# Side-chain edits in a minibinder against a Vibrionaceae acyl-CoA synthetase

The target is an acyl-CoA synthetase from Vibrionaceae.

Target sequence: MSFVQRDLNIVVHIHRGKEKHGYELGTRQAWKCGEKAHRVKRIIGVIKGKVTCVIEDVTATLSTVNTNLCHSLDTEGRYIFIGGVCSNEADILVDKHHDLIFQKIKGLGQGHRYFTYDELNVQVRN

Starting binder sequence: QVEIKLIQQPQPDRFLFQVNGNLVFYNLSKGRFWVQPGKSLSEEEREAVRAAARRKYEEYKALQ

Structure prediction before any mutation:
Amino acid sequence: MSFVQRDLNIVVHIHRGKEKHGYELGTRQAWKCGEKAHRVKRIIGVIKGKVTCVIEDVTATLSTVNTNLCHSLDTEGRYIFIGGVCSNEADILVDKHHDLIFQKIKGLGQGHRYFTYDELNVQVRN
Amino acid sequence: QVEIKLIQQPQPDRFLFQVNGNLVFYNLSKGRFWVQPGKSLSEEEREAVRAAARRKYEEYKALQ
């Protein structure tokens, strides 16, 4: 089995977080999720189903007072996704955004959702 | 002098440090840094992180 099939994407809704903390911090901070977070390699921030922020090669870590960059209250036990390389729809130094930016992801509910890479490819317009 | 504190080691080769008061994530396998938004690392700080990470990783390997 390839490592890609076991690796996950997490898709998170970032409308409020982006308004409060910007794309990157609004995408990284403090998601109420379980142990599958440790399989996540990529976190994807959406607003109304549109991908607005993508952070490649993230690592799930426990949220603590030392990692609480947004100064949000009561984040103990949640995961923050740190490390990696962030791209977002507002980047002005690039001629081309990350391939997922501006794409729509189908099949999302109200909360966060995990996708394998194959599953995600089915849910977006390439 | 560079002040480095290990905050978390979520994987054997991945480290969340506090470096002179700033959060720094280091992926040893990729040689990649992430620094909290709005901050940067000097080359001296980067080298100190690399050395600290290597030391912790070698300690981990010695226990296997």
């Amino acid at each position: 089995m390839s490592f890609v099939q076991r690796d996950l994407n997490i898709v998170v809704h970032i409308h409020r977080g982006k308004e409060k903390h910007g794309y990157e911090l609004g995408t990284r901070q403090a998601w109420k999720c379980g142990e599958k977070a440790h399989r996540v390699k990529r976190i994807i921030g959406v607003i109304k189903g549109k991908v607005t922020c993508v952070i490649e090669d993230v690592t799930a870590t426990l949220s603590t007072v030392n990692t609480n960059l947004c100064h949000s209250l009561d984040t103990e036990g949640r995961y923050i996704f740190i490390g990696g390389v962030c791209s977002n729809e507002a980047d002005i130094l690039v001629d081309k955004h990350h391939d997922l930016i501006f794409q729509k992801i189908k099949g999302l509910g109200q909360g966060h959702r995990y996708f394998t890479y194959d599953e995600l490819n089915v849910q977006v317009r390439n | 002098q560079v002040e480095i504190k290990l905050i978390q080691q979520p994987q054997p080769d991945r480290f969340l440090f506090q470096v002179n008061g700033n959060l720094v994530f280091y992926n040893l396998s990729k040689g990649r840094f992430w620094v909290q938004p709005g901050k940067s690392l000097s080359e001296e700080e980067r080298e100190a992180v690399r050395a600290a990470a290597r030391r912790k990783y070698e300690e981990y390997k010695a226990l296997q």

All structures and effects on binding described here are predicted by computation, not measured.

## Step 1: Phe25→Tyr

Phe25→Tyr, in the binder's third strand, is predicted to be severely damaging. The phenylalanine rests against target Thr59, Ile82 and Gly83, whereas the tyrosine variant cannot be placed reliably on the target. The added hydroxyl may find neither room nor a hydrogen-bonding partner in this patch. The starting sequence remains the working design.

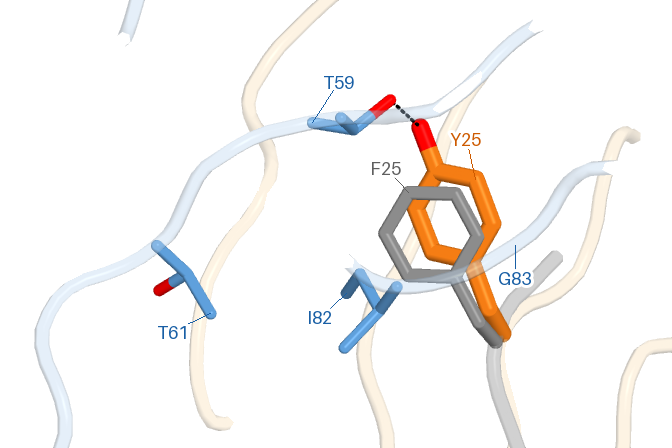
Phe25→Tyr, with the old side chain in gray, the new one in orange, and target Thr59, Thr61, Ile82 and Gly83 in blue. Throughout, dashed lines are the polar contacts of just the one model drawn; only those that persist from model to model count as bonds in the text.

## Step 2: Leu16→Phe and Arg32→His

Together, Leu16→Phe and Arg32→His come out behind in the prediction. In the second strand, the ring keeps leucine's contact with target Thr67 and also reaches Thr61 and Ile82. In the fourth, histidine gives up arginine's salt bridge to target Asp57 and its contact with Val85. Binder Gln36 also leaves target Leu69. Neither edit can be blamed alone, and both are dropped.

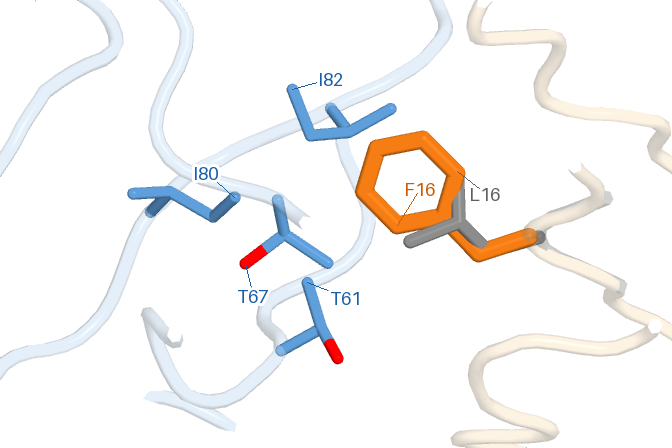
Leu16→Phe beside target Thr61, Thr67, Ile80 and Ile82.

## Step 3: Pro10→Ala and Lys30→Arg

The variant with the loop edits Pro10→Ala and Lys30→Arg is inferior by the score and is set aside. Alanine only grazes target Thr59, against which proline sat. Arginine preserves the salt bridge to target Asp57 but brings its positive charge near Lys41. Binder Gln8 trades a hydrogen bond to the target's Leu62 backbone for one to Thr61. Reduced packing, repulsion or this exchange could each contribute.

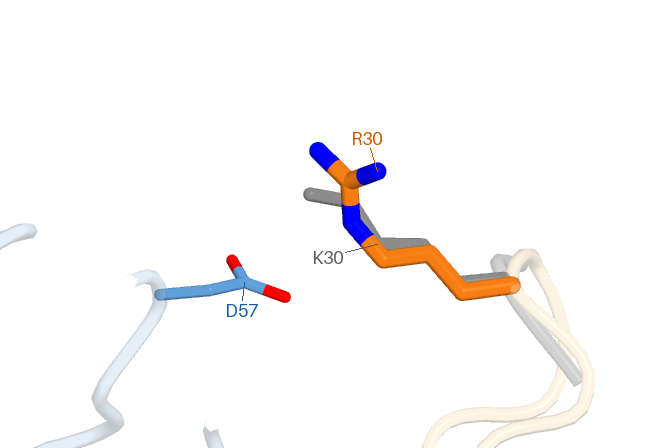
Lys30→Arg beside target Asp57.

## Step 4: Phe25→Met

Phe25→Met comes out behind the working design in the prediction. Methionine reaches the same target residues, Thr59, Ile82 and Gly83, but binder Trp34 loses its hydrogen bond to target Glu24, and binder Gln36 its contact with target Leu69. A flexible chain probably fills this site and supports its neighbours less well than a flat ring. Phenylalanine stays.

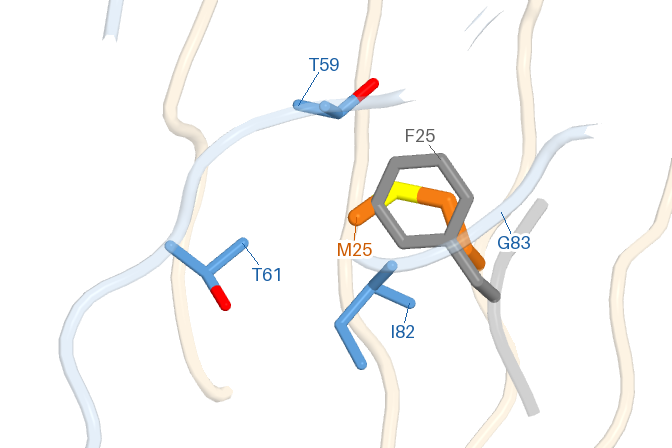
Phe25→Met with target Thr59, Thr61, Ile82 and Gly83.

## Step 5: Gln8→Glu and Lys30→Arg

Combining Gln8→Glu with Lys30→Arg is predicted to be damaging, and neither is kept. In the first strand, glutamine lies against target Thr61 and hydrogen-bonds to the Leu62 backbone, while glutamate makes only a hydrogen bond to Thr61. Arginine maintains the salt bridge to target Asp57. Losing glutamine's amide donor is a plausible cause, although the pairing leaves this unproven.

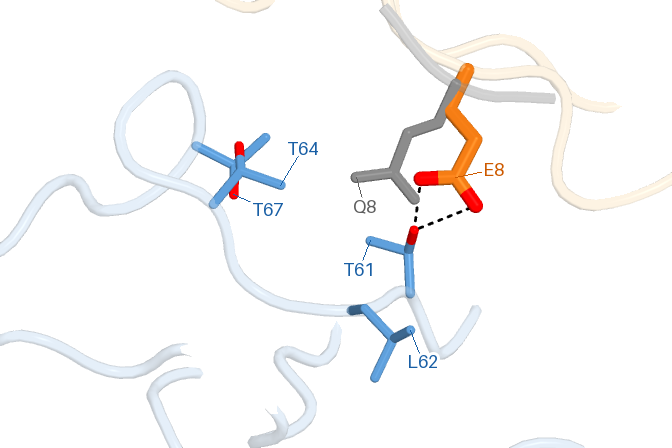
Gln8→Glu with target Thr61, Leu62, Thr64 and Thr67.

## Step 6: Lys30→Asn

Lys30→Asn is predicted to be tolerated, with little change either way. A neutral hydrogen bond replaces lysine's packing and salt bridge with target Asp57, and binder Gln36 slips off target Leu69. A polar partner for the aspartate therefore seems sufficient at this loop position. With no gain, the working design keeps lysine.

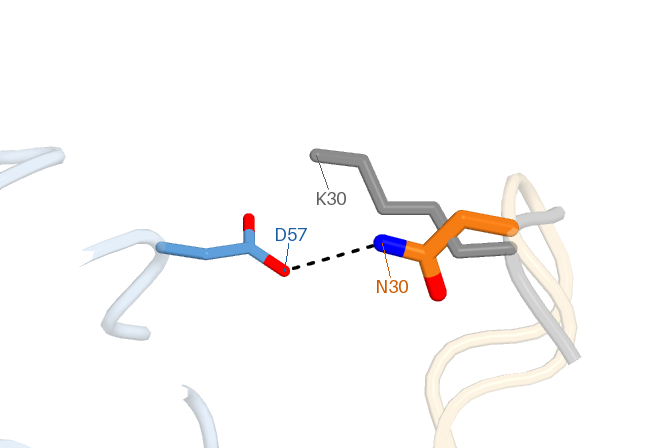
Lys30→Asn next to target Asp57.

## Step 7: Leu23→Tyr and Asn27→Leu

The third-strand pair Leu23→Tyr and Asn27→Leu comes out far behind in the prediction and is discarded. Beforehand, binder Leu23 lies against target Thr67 and Leu69, and binder Asn27 just brushes target Asp57. Afterwards there is no dependable model of the complex. A bulky polar ring at position 23 or a nonpolar group near the aspartate might be responsible.

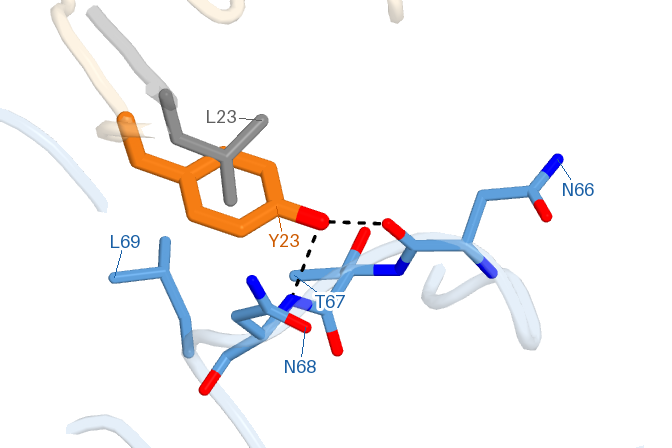
Leu23→Tyr with target Asn66, Thr67, Asn68 and Leu69.

## Step 8: Pro10→Lys

By the score, Pro10→Lys is greatly inferior. Proline sits against target Thr59, and with lysine the binder's position on the target becomes uncertain. The compact ring may both shape this binder loop and fit the surface in a way that a long, charged chain cannot. Proline is retained.

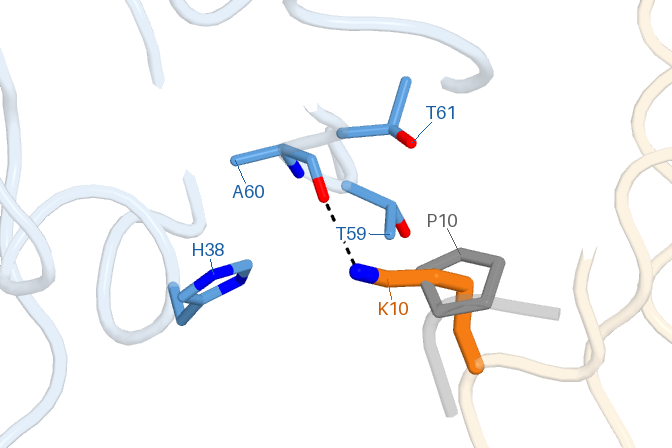
Pro10→Lys with target His38, Thr59, Ala60 and Thr61.

## Step 9: Arg14→Met

Arg14→Met, in the second strand, is predicted to be damaging and is not adopted. Arginine both presses against target Thr59 and hydrogen-bonds to it, whereas methionine supplies only the packing. Binder Gln8 gains a hydrogen bond to target Thr61, but this apparently does not make up for the missing polar contact.

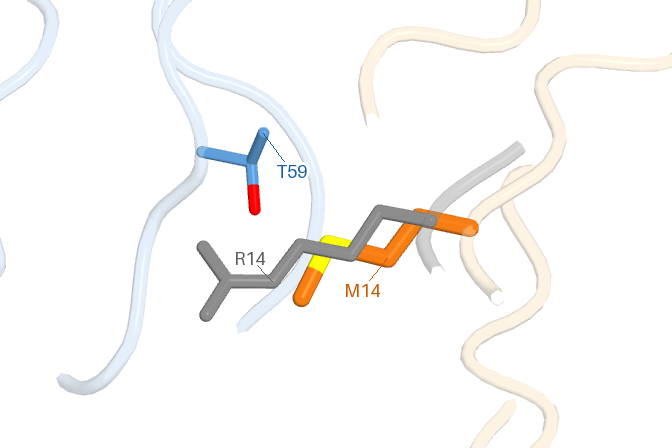
Arg14→Met beside target Thr59.

## Step 10: Glu47→Ala

With Glu47→Ala, the variant comes out about level in the prediction. The position lies in the binder's first helix, and neither side chain makes lasting contact with the target, which fits the neutral result. The working design is unchanged.

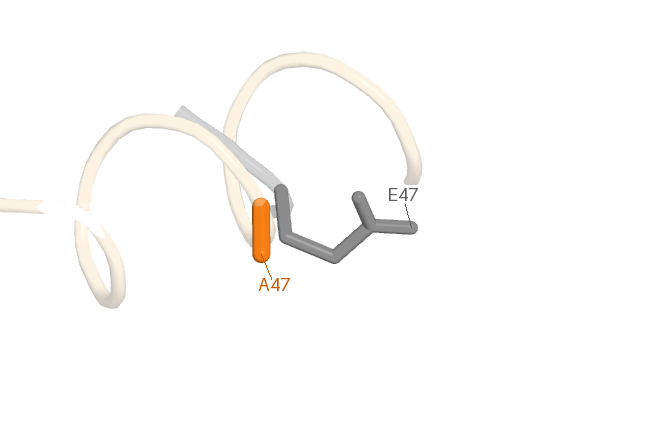
Glu47→Ala, with no target residue near enough to be drawn.

## Step 11: Leu23→Phe

Leu23→Phe is inferior by the score. The ring meets target Thr67 and Leu69 as leucine does, while binder Gln36 loses touch with target Leu69. The extra bulk brings no new partner and may disturb neighbouring side chains, suggesting that this target loop suits a smaller aliphatic residue. Leucine stays.

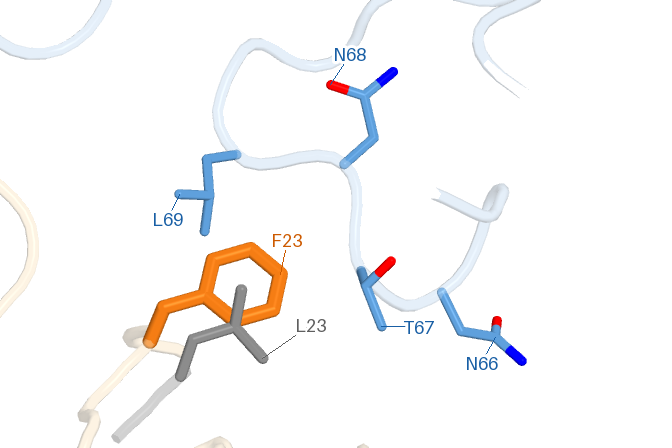
Leu23→Phe with target Asn66, Thr67, Asn68 and Leu69.

## Step 12: Gln18→Lys and Arg32→Ser

Gln18→Lys with Arg32→Ser comes out ahead in the prediction, and both enter the working design. In the second strand, lysine lightly touches target Asn66, where glutamine had no lasting contact. Serine gives up arginine's salt bridge to target Asp57 and its packing against Val85, and binder Gln8 adds a hydrogen bond to target Thr61. The salt bridge thus appears dispensable here, although the gain cannot be assigned to either edit.

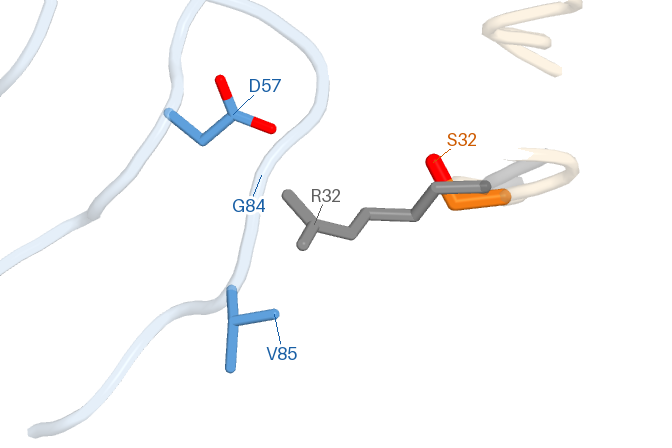
Arg32→Ser with target Asp57, Gly84 and Val85.

## Step 13: Ile7→Tyr and Pro37→Met

Ile7→Tyr and Pro37→Met are jointly predicted to be damaging and are left out. In the first strand, tyrosine settles against target Asn66, where isoleucine only skimmed Asn66 and Thr67. In the loop, methionine adds target Glu24 to proline's contact with Leu25. Binder Trp34 gains packing against target Leu69, but binder Gln8 loses its hydrogen bond to target Thr61. That loss, or a looser loop without proline, may outweigh the added packing.

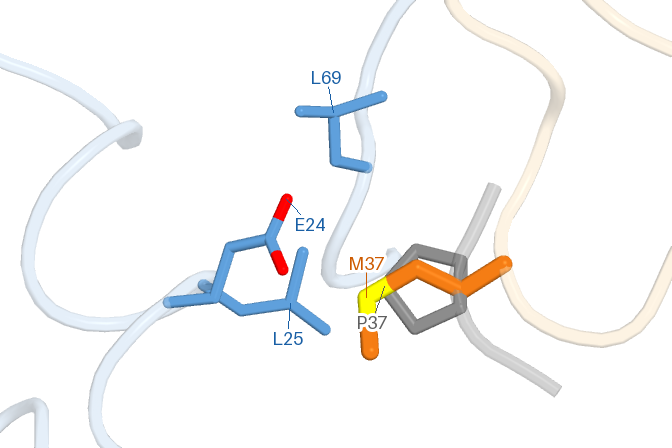
Pro37→Met with target Glu24, Leu25 and Leu69.

## Step 14: Phe25→Gln

Phe25→Gln falls behind in the prediction and is not kept. Firm packing on target Thr59, Ile82 and Gly83 gives way to glancing contact with these and Gly84. Binder Gln8 loses its bond to the target's Leu62 backbone, and binder Pro10 leaves target Thr59 and Thr61. New contacts from binder Lys18 to target Asn66, including a backbone hydrogen bond, and from binder Pro37 to target Glu24 do not compensate. As with tyrosine and methionine, the site seems to prefer a purely nonpolar ring.

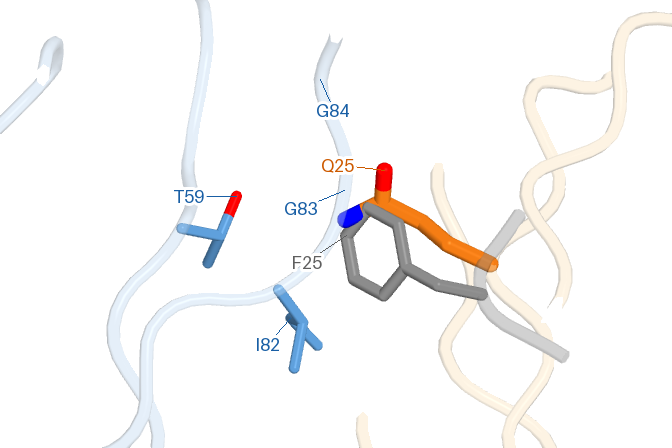
Phe25→Gln with target Thr59, Ile82, Gly83 and Gly84.

## Step 15: Val24→Ala

Val24→Ala, in the third strand, is predicted to be advantageous and is carried forward. Neither residue has a lasting contact with the target, though binder Pro37 now rests against target Glu24. The smaller side chain may let the binder settle differently, but the contacts offer little explanation.

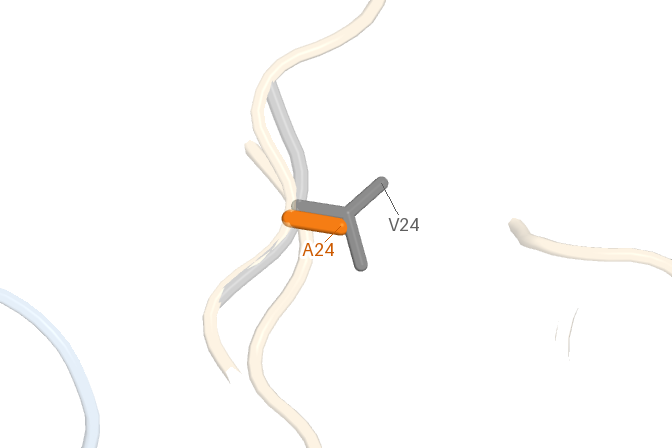
Val24→Ala, with no target residue within drawing distance.

## Step 16: Arg14→Gln

Arg14→Gln is far inferior by the score, so arginine remains. Despite lying near the like charge of target Lys41, arginine packs against and hydrogen-bonds to Thr59, which glutamine hardly reaches. Binder Pro10 also separates from target Thr61, and binder Leu16 from target Thr67. Arginine's reach appears to matter more than any repulsion it incurs.

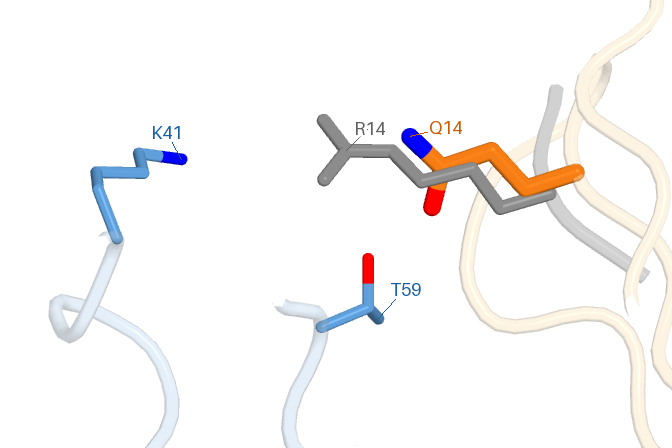
Arg14→Gln with target Lys41 and Thr59.

## Step 17: Arg14→Gln and Leu23→Phe

Pairing Arg14→Gln with Leu23→Phe is predicted to be severely damaging. Here glutamine does hydrogen-bond to target Thr59, but lacks arginine's packing. Phenylalanine extends leucine's contacts with target Thr67 and Leu69 to Asn66 and Asn68, while binder Gln36 loses target Leu69. Each edit was unfavorable alone, so both may contribute, and neither is adopted.

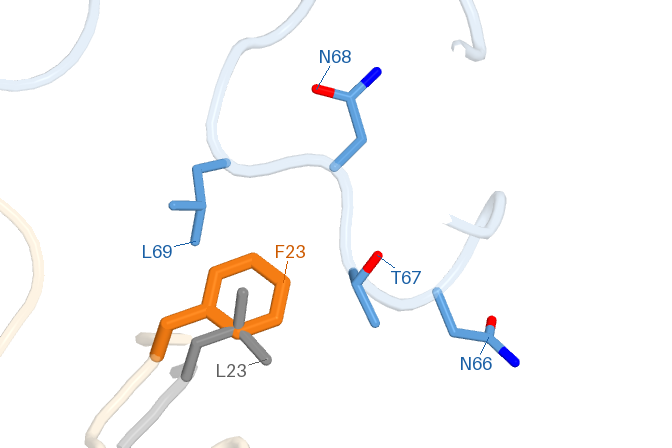
Leu23→Phe alongside target Asn66, Thr67, Asn68 and Leu69.

## Step 18: Gln36→Pro

The loop edit Gln36→Pro is superior by the score and joins the working design. Glutamine lay against target Leu69, whereas proline has no lasting target contact, and binder Leu23 also loses its packing on that leucine. The contacts do not explain the gain. Proline may hold the loop in a favorable shape.

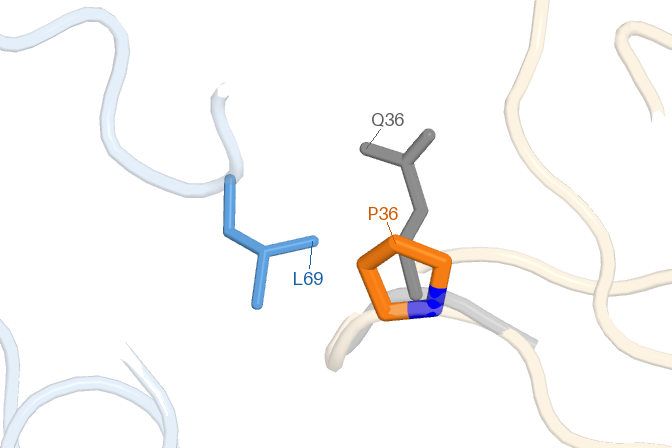
Gln36→Pro near target Leu69.

## The design with Gln18→Lys, Val24→Ala, Arg32→Ser and Gln36→Pro

The best design overall carries these four edits and comes out far ahead of the start in the prediction, with a confidently modelled interface.

Final binder sequence: QVEIKLIQQPQPDRFLFKVNGNLAFYNLSKGSFWVPPGKSLSEEEREAVRAAARRKYEEYKALQ

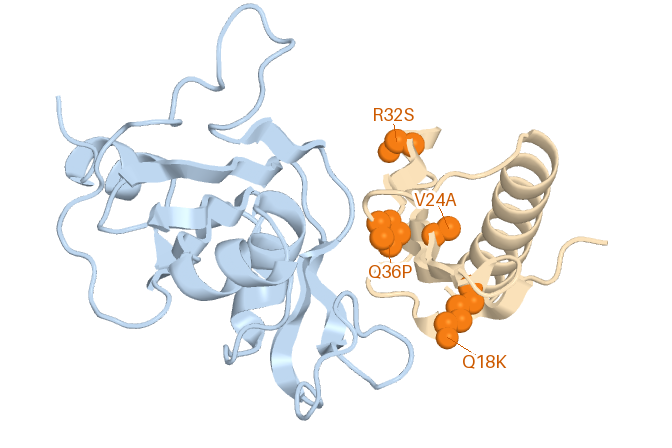
The whole complex, with the target in pale blue, the binder in pale orange and the side chains that differ from the start as orange spheres.

## What the target wants from a binder

The predictions favor a nonpolar core on the binder's strands, with phenylalanine at position 25 against target Thr59, Ile82 and Gly83, and leucine at 23 against target Thr67. Binder Leu16 covers target Thr67 and Ile82, while binder Trp34 spans target Arg28, Leu69, Ile82 and Gly83 and hydrogen-bonds to Glu24. Position 16 was never edited alone, and position 34 not at all.

Around this core, they favor a long hydrogen-bond donor, arginine, at binder position 14 and a compact proline at 10, both on target Thr59. Evidence from paired edits supports keeping binder Gln8, which bonds to target Thr61 and the Leu62 backbone, and binder Pro37, on target Glu24 and Leu25. Either lysine or asparagine at binder position 30 serves target Asp57. Alanine at binder position 24 and proline at 36 help without lasting target contact, and Lys18 with Ser32 is favored as a pair.

The predictions argue against a hydroxyl, amide or flexible chain at binder position 25, aromatic bulk at 23, a shorter side chain at 14 and lysine at 10. Added contacts alone do not ensure stronger predicted binding.